# Designing a nanobody against a DNA-binding protein

The target is a DNA-binding protein with this sequence: MAEIISSVTPWSDISMKSYQWLDECLQKQPSTEKEFQSAWQAYKYLICGKMYAYIGIDDRNGRPIITLKLEPAFSDMLRSKYEDIVPGYYMNKLHWSTVYLDGNVPQDVLADIVYASYKLVRSSLSKKVQQEILKK

The starting nanobody, numbered sequentially rather than by an antibody scheme, is: QVQLVESGGGLVQPGGSLRLSCAASGSISSFFVVGWYRQAPGEQRESVASMTGGGRTYYADSVKGRFTISRDNAKNTVALQMNSLKPEDTAVYYCHATRLRDDRFYHYWGQGTQVTVSS

This is the structural model for those sequences.
Amino acid sequence: MAEIISSVTPWSDISMKSYQWLDECLQKQPSTEKEFQSAWQAYKYLICGKMYAYIGIDDRNGRPIITLKLEPAFSDMLRSKYEDIVPGYYMNKLHWSTVYLDGNVPQDVLADIVYASYKLVRSSLSKKVQQEILKK
Amino acid sequence: QVQLVESGGGLVQPGGSLRLSCAASGSISSFFVVGWYRQAPGEQRESVASMTGGGRTYYADSVKGRFTISRDNAKNTVALQMNSLKPEDTAVYYCHATRLRDDRFYHYWGQGTQVTVSS
Repeated sequence: MAEIISSVTPWSDISMKSYQWLDECLQKQPSTEKEFQSAWQAYKYLICGKMYAYIGIDDRNGRPIITLKLEPAFSDMLRSKYEDIVPGYYMNKLHWSTVYLDGNVPQDVLADIVYASYKLVRSSLSKKVQQEILKK
Repeated sequence: QVQLVESGGGLVQPGGSLRLSCAASGSISSFFVVGWYRQAPGEQRESVASMTGGGRTYYADSVKGRFTISRDNAKNTVALQMNSLKPEDTAVYYCHATRLRDDRFYHYWGQGTQVTVSS
């Protein structure tokens, strides 16, 4: 276990119930590991030690977010269509995008974004590891 | 390679104050999160206070209102001001930082500094 969970977790207990469907969508991606990070109060979703998404709070405005790694062209298209999708603030802005969860992005679009993010990061793993994951 | 070195620990009476400092060999503005953990004998290491790159802070319930985390990017330091200290705050305090590189989180720890609160 990488970190001890803080006694103050204002996001993890209350907010995750509102986004249980999204948490389930992420955890359905093969070999996904979920980890709570007390140091910045967010749930990370990783494959083989690489994070592809996290759910937390935007430090600047307090809004609930999911931040995901995405191909730049796909991310550009999403941001042109949805005002609630913005570049990631603390991440490489070319590759990371933030979706405001209290906004207007449809659930099925967000599910597509999750899958795209998962595939992108999975593709960065060795061919052997990818084959092991895909044997399911 | 990132090195973190703590200082400022010591013995203090209940109700007293201490200021811990952590010097980093790399730029602290590049870290995803910086902060402090503590570990008392026989206990698991626990998060005490942390600060994101954007300046949002988090505190354990047991220290809220008594401890304040701060950073100085120019001096490459992270500090923990500890006021109204109690015997239960006795522990080794560790500076901690995380960096995100190639989608992996890398964790860096100092060697720790002892804080003892007793009469």

All structures and binding changes described here are predictions from a computational model, not experimental observations.

## CDR3 against the target's Trp40 and Met91

The first trial swaps the binder's Phe105 to Tyr, and the change is predicted to hurt binding badly. Phe105 sits in CDR3, the third of the nanobody's binding loops, where its ring rests against the target's Trp40, Lys44 and Met51. With tyrosine there, the binder has no reliably modelled position on the target.

Tyrosine adds only a hydroxyl, so a reasonable inference is that this largely greasy spot lacks either the room or a hydrogen-bond partner for it. The starting design remains the template, the best design so far and the one on which the next swap is made.

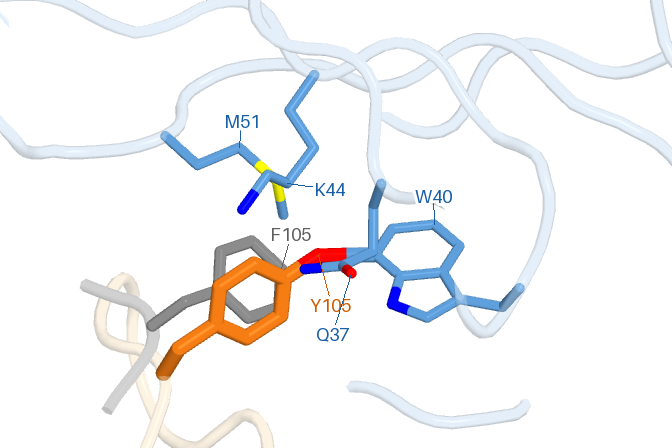
Phe105 to Tyr, with the old side chain in gray, the new one in orange, and the target's Gln37, Trp40, Lys44 and Met51 in blue. Only one of the repeated predictions is pictured each time, with dashes for its possible hydrogen bonds; the description keeps to bonds found in a majority of the models.

The next trial changes Thr98 to Gln, also in CDR3. This binder is expected to bind far more avidly than the template. Threonine makes no lasting contact with the target, whereas glutamine forms a hydrogen bond to the target's Trp40, and the binder shifts its pose.

Glutamine's longer side chain probably carries a polar group across a gap that threonine cannot span, though the shift may contribute too. The Gln98 design becomes the template.

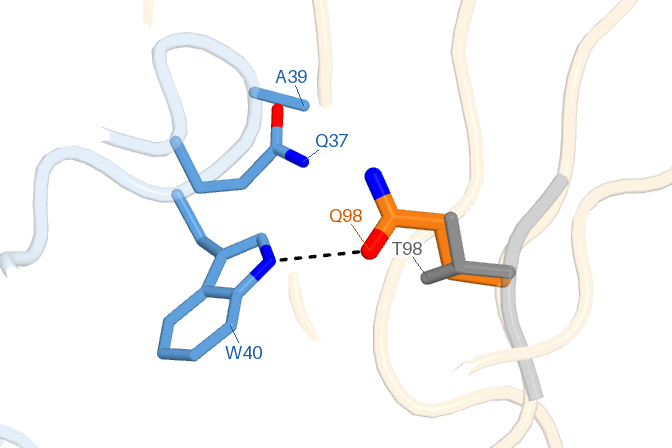
Thr98 to Gln, beside the target's Gln37, Ala39 and Trp40.

If the binder's Leu100 is swapped to Tyr, the complex is predicted to form much less readily. In the template, this CDR3 leucine lies against the target's Met91, a natural pairing of nonpolar side chains. The tyrosine variant yields no trustworthy pose, so there are no new contacts to inspect. One possible cause is the cost of burying a hydroxyl against a hydrophobic surface. The swap is dropped.

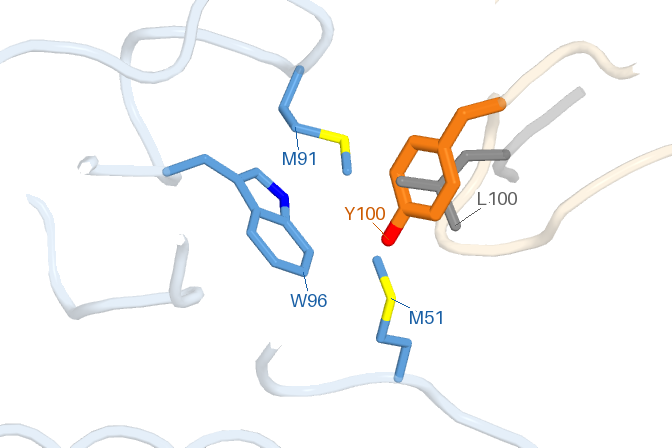
Leu100 to Tyr, with the target's Met51, Met91 and Trp96.

With Leu100 changed to Phe, predicted binding appears enhanced. Phenylalanine keeps the contact with the target's Met91 and also reaches its Met51 and Trp96. Elsewhere, the binder's Tyr58 gains a hydrogen bond to the target's Asp59.

Flexible methionines and a tryptophan make good neighbors for an aromatic ring, which seems to cover this patch more fully than leucine does. The comparison also points to the hydroxyl as tyrosine's problem, since the ring itself fits. Phe100 joins Gln98 in the template.

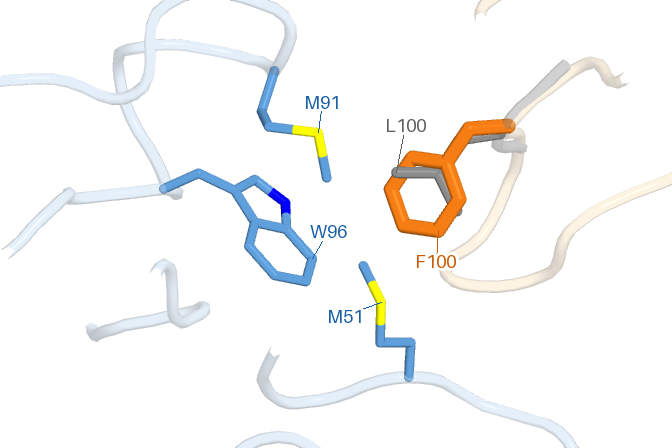
Leu100 to Phe, with the target's Met51, Met91 and Trp96.

## CDR1 and CDR3, from the target's Trp40 to Lys50

Over in CDR1, the next trial swaps Phe32 to Leu. Honestly, this mutant looks like a big step backward in the predictions. Both side chains touch the target's Trp40, and the visible loss lies elsewhere, in the hydrogen bond from the binder's Tyr58 to the target's Asp59.

The local contacts do not explain so large a drop. A flat ring may support the tryptophan, or its own loop, better than a branched side chain can. The template keeps Phe32.

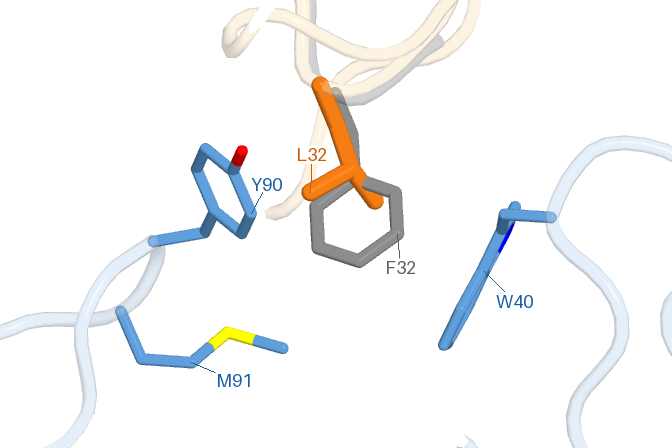
Phe32 to Leu, near the target's Trp40, Tyr90 and Met91.

Changing Arg104 to Ile in CDR3 is predicted to be roughly neutral for binding. Arginine makes a hydrogen bond to the backbone of the target's Cys48 and lies along Gly49 and Lys50, but it also brings its positive charge close to that lysine's. Isoleucine keeps only the packing against Lys50.

Relief from charge repulsion may offset the lost contacts. With nothing clearly gained, Arg104 stays.

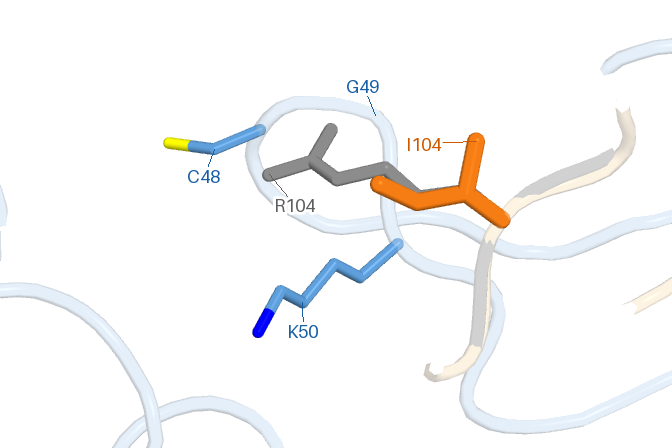
Arg104 to Ile, alongside the target's Cys48, Gly49 and Lys50.

The next trial combines Phe32 to Asp with Phe100 to Val. This binder is expected to bind far less avidly than the template. The original rings meet the target at Trp40 (from Phe32) and at Met51, Met91 and Trp96 (from Phe100), and without them the binder cannot be placed with confidence.

Aspartate would put a charge against an aromatic surface, and valine is probably too short to cover the methionine patch. Either or both could be responsible, and neither is carried forward.

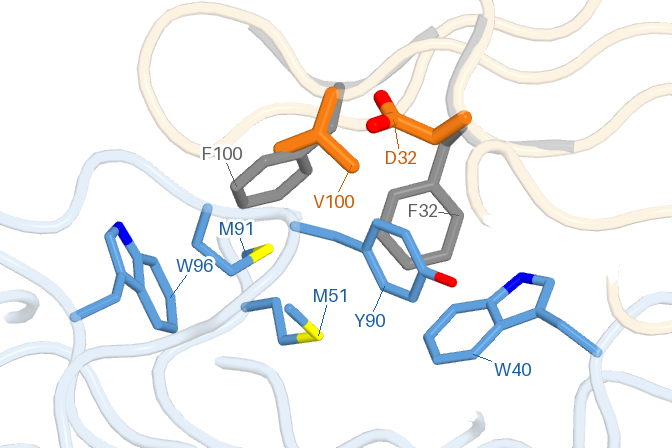
Phe32 to Asp and Phe100 to Val, laid onto the template's pose, with the target's Trp40, Met51, Tyr90, Met91 and Trp96.

## CDR2 beside the target's Asp59 and Ala39

If the binder takes both Thr52 to Arg and Tyr58 to Ile in CDR2, the complex is predicted to form more readily. Beforehand, Thr52 and Tyr58 each make a hydrogen bond to the target's Asp59. Afterward, Arg52 forms a salt bridge with that aspartate and lies against the target's Trp40 and Tyr90. Ile58 gives up the hydrogen bond but keeps tyrosine's packing on the target's Trp40 and Gln41.

Other binder residues adjust as well: Arg56 picks up the target's Arg60, Val33 leaves its Ala39, and Arg104's charge no longer crowds its Lys50. Arginine plausibly suits this site because it offers a long stem to the rings and a positive tip to the acid, but the trial cannot divide the credit between the swaps. Both enter the template.

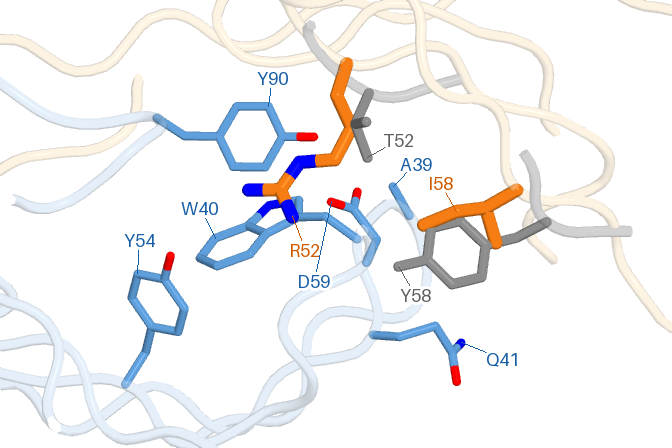
Thr52 to Arg and Tyr58 to Ile, among the target's Ala39, Trp40, Gln41, Tyr54, Asp59 and Tyr90.

With Arg52 swapped to Ser, modelled binding appears diminished. Serine still touches the target's Tyr90 but loses Trp40 and the salt bridge to Asp59. The binder's Val33 also slips off Trp40, and its Arg104 is again close to the like charge of the target's Lys50.

This suggests that arginine's reach and charge matter at position 52, although it does not reveal what Ile58 contributes. Arg52 stays.

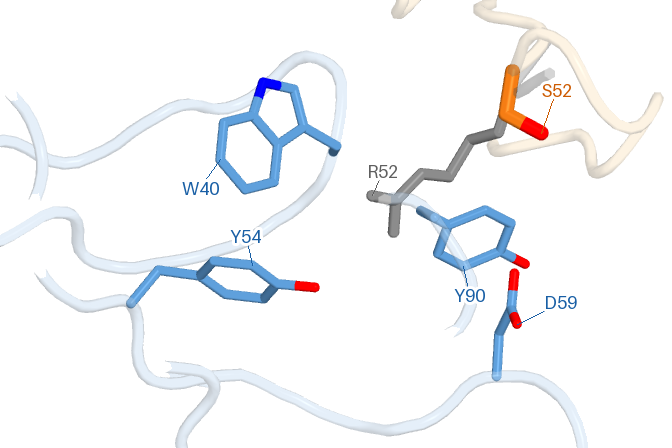
Arg52 to Ser, with the target's Trp40, Tyr54, Asp59 and Tyr90.

Next, the binder's Ser50 changes to Ile, and the mutant looks like a step backward in predicted binding. Serine sits against the target's Ala39 and makes a hydrogen bond to its backbone. Isoleucine retains the packing but has no hydroxyl for the bond.

Contacts from the nanobody's framework, the scaffold beneath its loops, disappear too. The binder's Tyr37 loses its hydrogen bond to the target's Gln37 and its packing on Ala39, while the binder's Ser47 parts from the target's Ser38. The bulkier side chain may be propping this edge of the interface open. The template keeps Ser50.

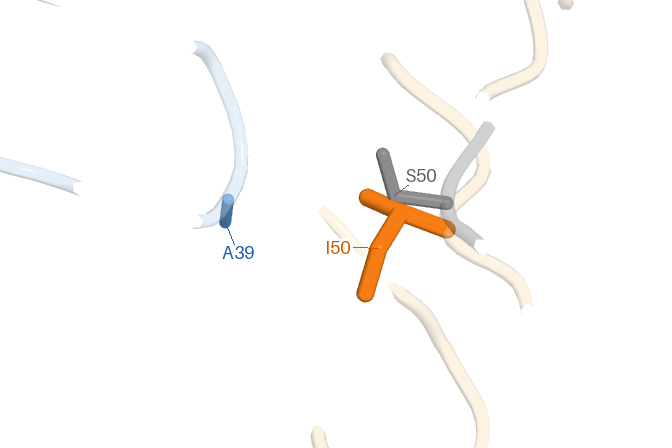
Ser50 to Ile, next to the target's Ala39.

## Around the target's Trp40, Lys69 and Tyr90

Swapping Val33 to Trp in CDR1 is predicted to hurt binding severely. Valine touches the target's Trp40, and tryptophan touches both Trp40 and Ala39. However, the framework contacts made by the binder's Tyr37 and Ser47 are lost, and Arg104 again brings its charge near the target's Lys50.

A large ring can gain a contact locally while disturbing the fit elsewhere, which is the likely story here. Val33 stays.

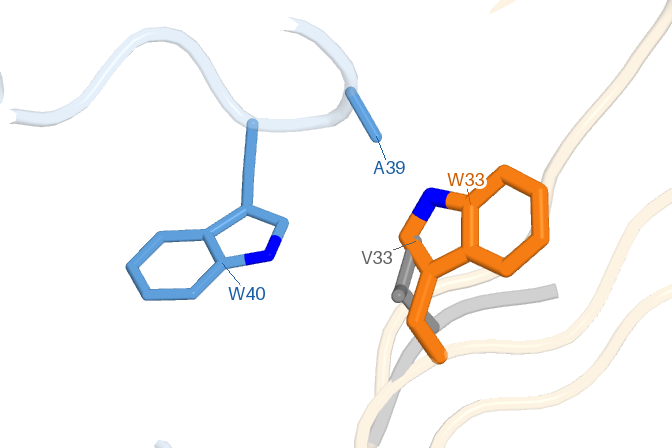
Val33 to Trp, with the target's Ala39 and Trp40.

Back in CDR3, the binder with Asp103 changed to Trp is expected to bind much less avidly than the template. Asp103 nestles against the target's Lys50 and Lys69, forms a salt bridge with Lys69, and shares a backbone-to-backbone hydrogen bond with Met51. No dependable pose emerges for the variant.

A small acid is a good match for a pair of lysines. Tryptophan removes the charge, and its bulk may also disrupt the backbone pairing. The template is unchanged.

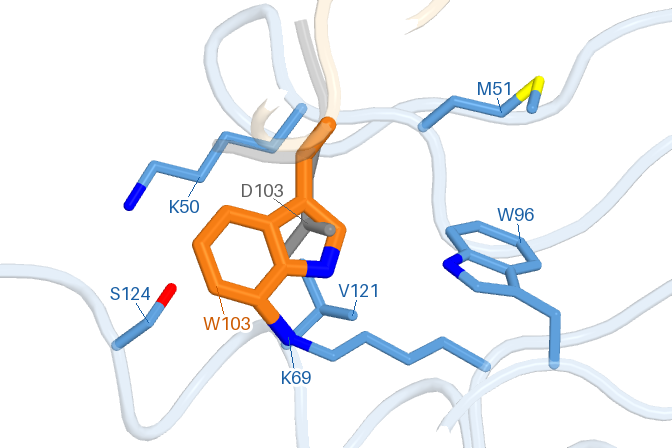
Asp103 to Trp, with the target's Lys50, Met51, Lys69, Trp96, Val121 and Ser124.

If the binder takes Ile58 to Phe together with Asp103 to Trp, the complex is predicted to form far less readily. In the template, Ile58 rests on the target's Trp40 and Gln41 while Asp103 pairs with its Lys69. The variant again has no convincing placement on the target.

Because Trp103 causes a large drop by itself, this trial says little about Phe58, except that it does not rescue the design. Neither swap is kept.

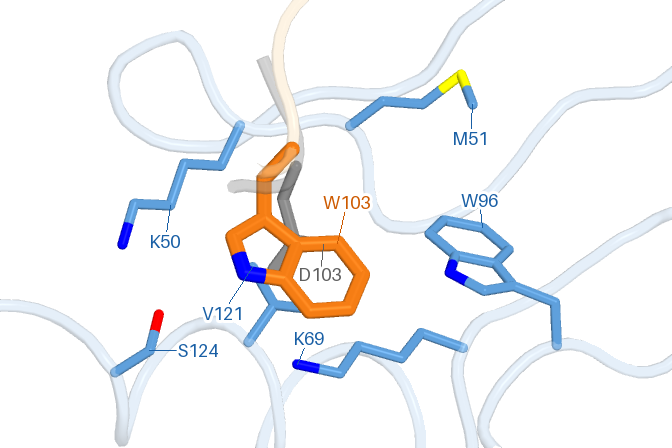
Asp103 to Trp in the double swap, with the target's Lys50, Met51, Lys69, Trp96, Val121 and Ser124.

With Gln98 swapped to Trp in CDR3, computed binding appears sharply diminished. Glutamine's hydrogen bond to the target's Trp40 gives way to packing against Trp40 and Gln37. The backbone of the binder's Gly54 gains a hydrogen bond to the target's Tyr90, but the framework contacts from Tyr37 and Ser47 vanish.

Since both threonine and tryptophan fare much worse than glutamine, merely reaching the target does not seem to be enough. The position appears to favor a slender side chain with a polar end, and Gln98 stays.

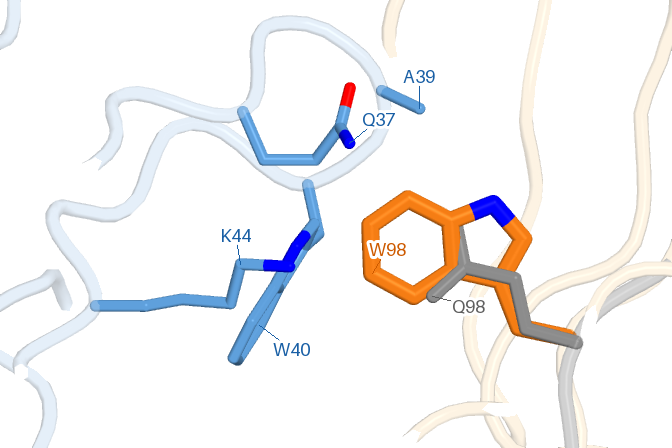
Gln98 to Trp, near the target's Gln37, Ala39, Trp40 and Lys44.

In CDR2, a trial swaps Arg52 to Phe. Honestly, the modelled mutant looks like a large step backward. Phenylalanine meets the target's Trp40 and Tyr90, as arginine does, but cannot form the salt bridge with Asp59. The binder's Arg56 gains packing and a hydrogen bond with the target's Tyr89, yet Val33 loses the target's Trp40, Ile58 loses its Gln41, and Arg104's charge returns close to its Lys50.

Serine and phenylalanine both forfeit the salt bridge and both fall short, which supports a role for the charge. The rigid ring may cost more because it also unsettles its neighbors. Arg52 is retained.

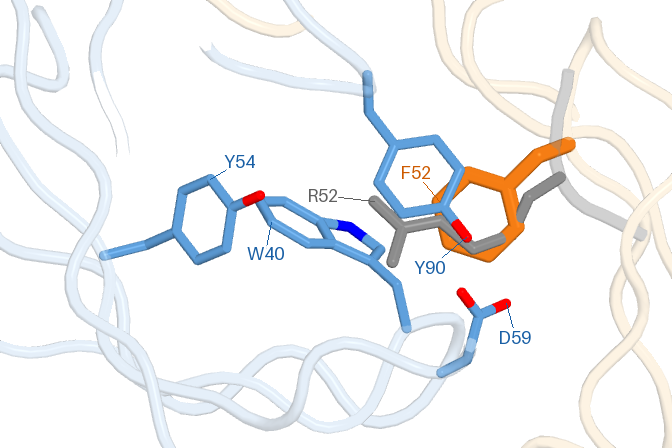
Arg52 to Phe, with the target's Trp40, Tyr54, Asp59 and Tyr90.

## The interface as a whole

The best design overall carries Thr52 to Arg, Tyr58 to Ile, Thr98 to Gln and Leu100 to Phe. It is predicted to bind far better than the starting nanobody, and its interface is modelled with confidence.

Its sequence is: QVQLVESGGGLVQPGGSLRLSCAASGSISSFFVVGWYRQAPGEQRESVASMRGGGRTIYADSVKGRFTISRDNAKNTVALQMNSLKPEDTAVYYCHAQRFRDDRFYHYWGQGTQVTVSS

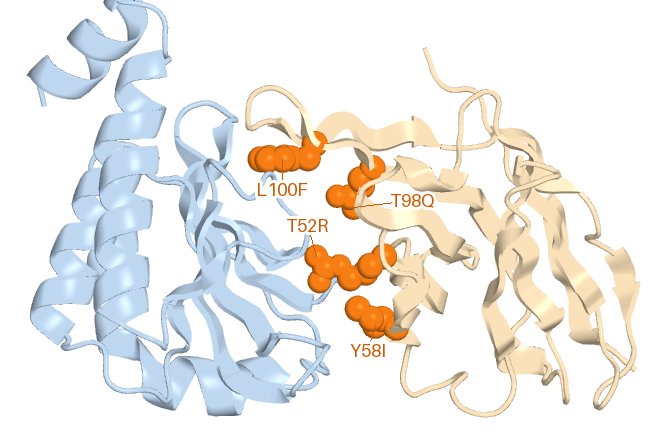
The whole final complex, with the target in pale blue, the binder in pale orange, and the side chains that differ from the start as orange spheres.

The predictions favor a binder that surrounds the target's Trp40. Here Phe32, Val33, Arg52, Ile58 and Phe105 all press against it, while Gln98 supplies a hydrogen bond. Phe100 covers the target's hydrophobic patch of Met51, Met91 and Trp96. Among the side chains tried, plain phenylalanine is preferred at binder positions 32, 100 and 105.

Around that core, the predictions favor complementary charges: a long, positive side chain at binder position 52 for the target's Asp59, and a small acid at 103 for its Lys69. The binder's Arg56 and Asp102 add modelled salt bridges to Asp59 and Lys50 respectively, though neither is tested by a swap. Position 104 is more forgiving, accepting arginine or isoleucine about equally.

The changes to avoid, according to these predictions, are tyrosine at 100 or 105, a smaller side chain at 32, and uncharged replacements at 52 or 103. Extra bulk is also disfavored at 33, 50 and 98, where the larger side chains tried all cost the framework its contacts with the target's Gln37 to Ala39. Those positions fare best with a compact valine at 33, a small hydrogen-bonding serine at 50 and a slim, polar glutamine at 98.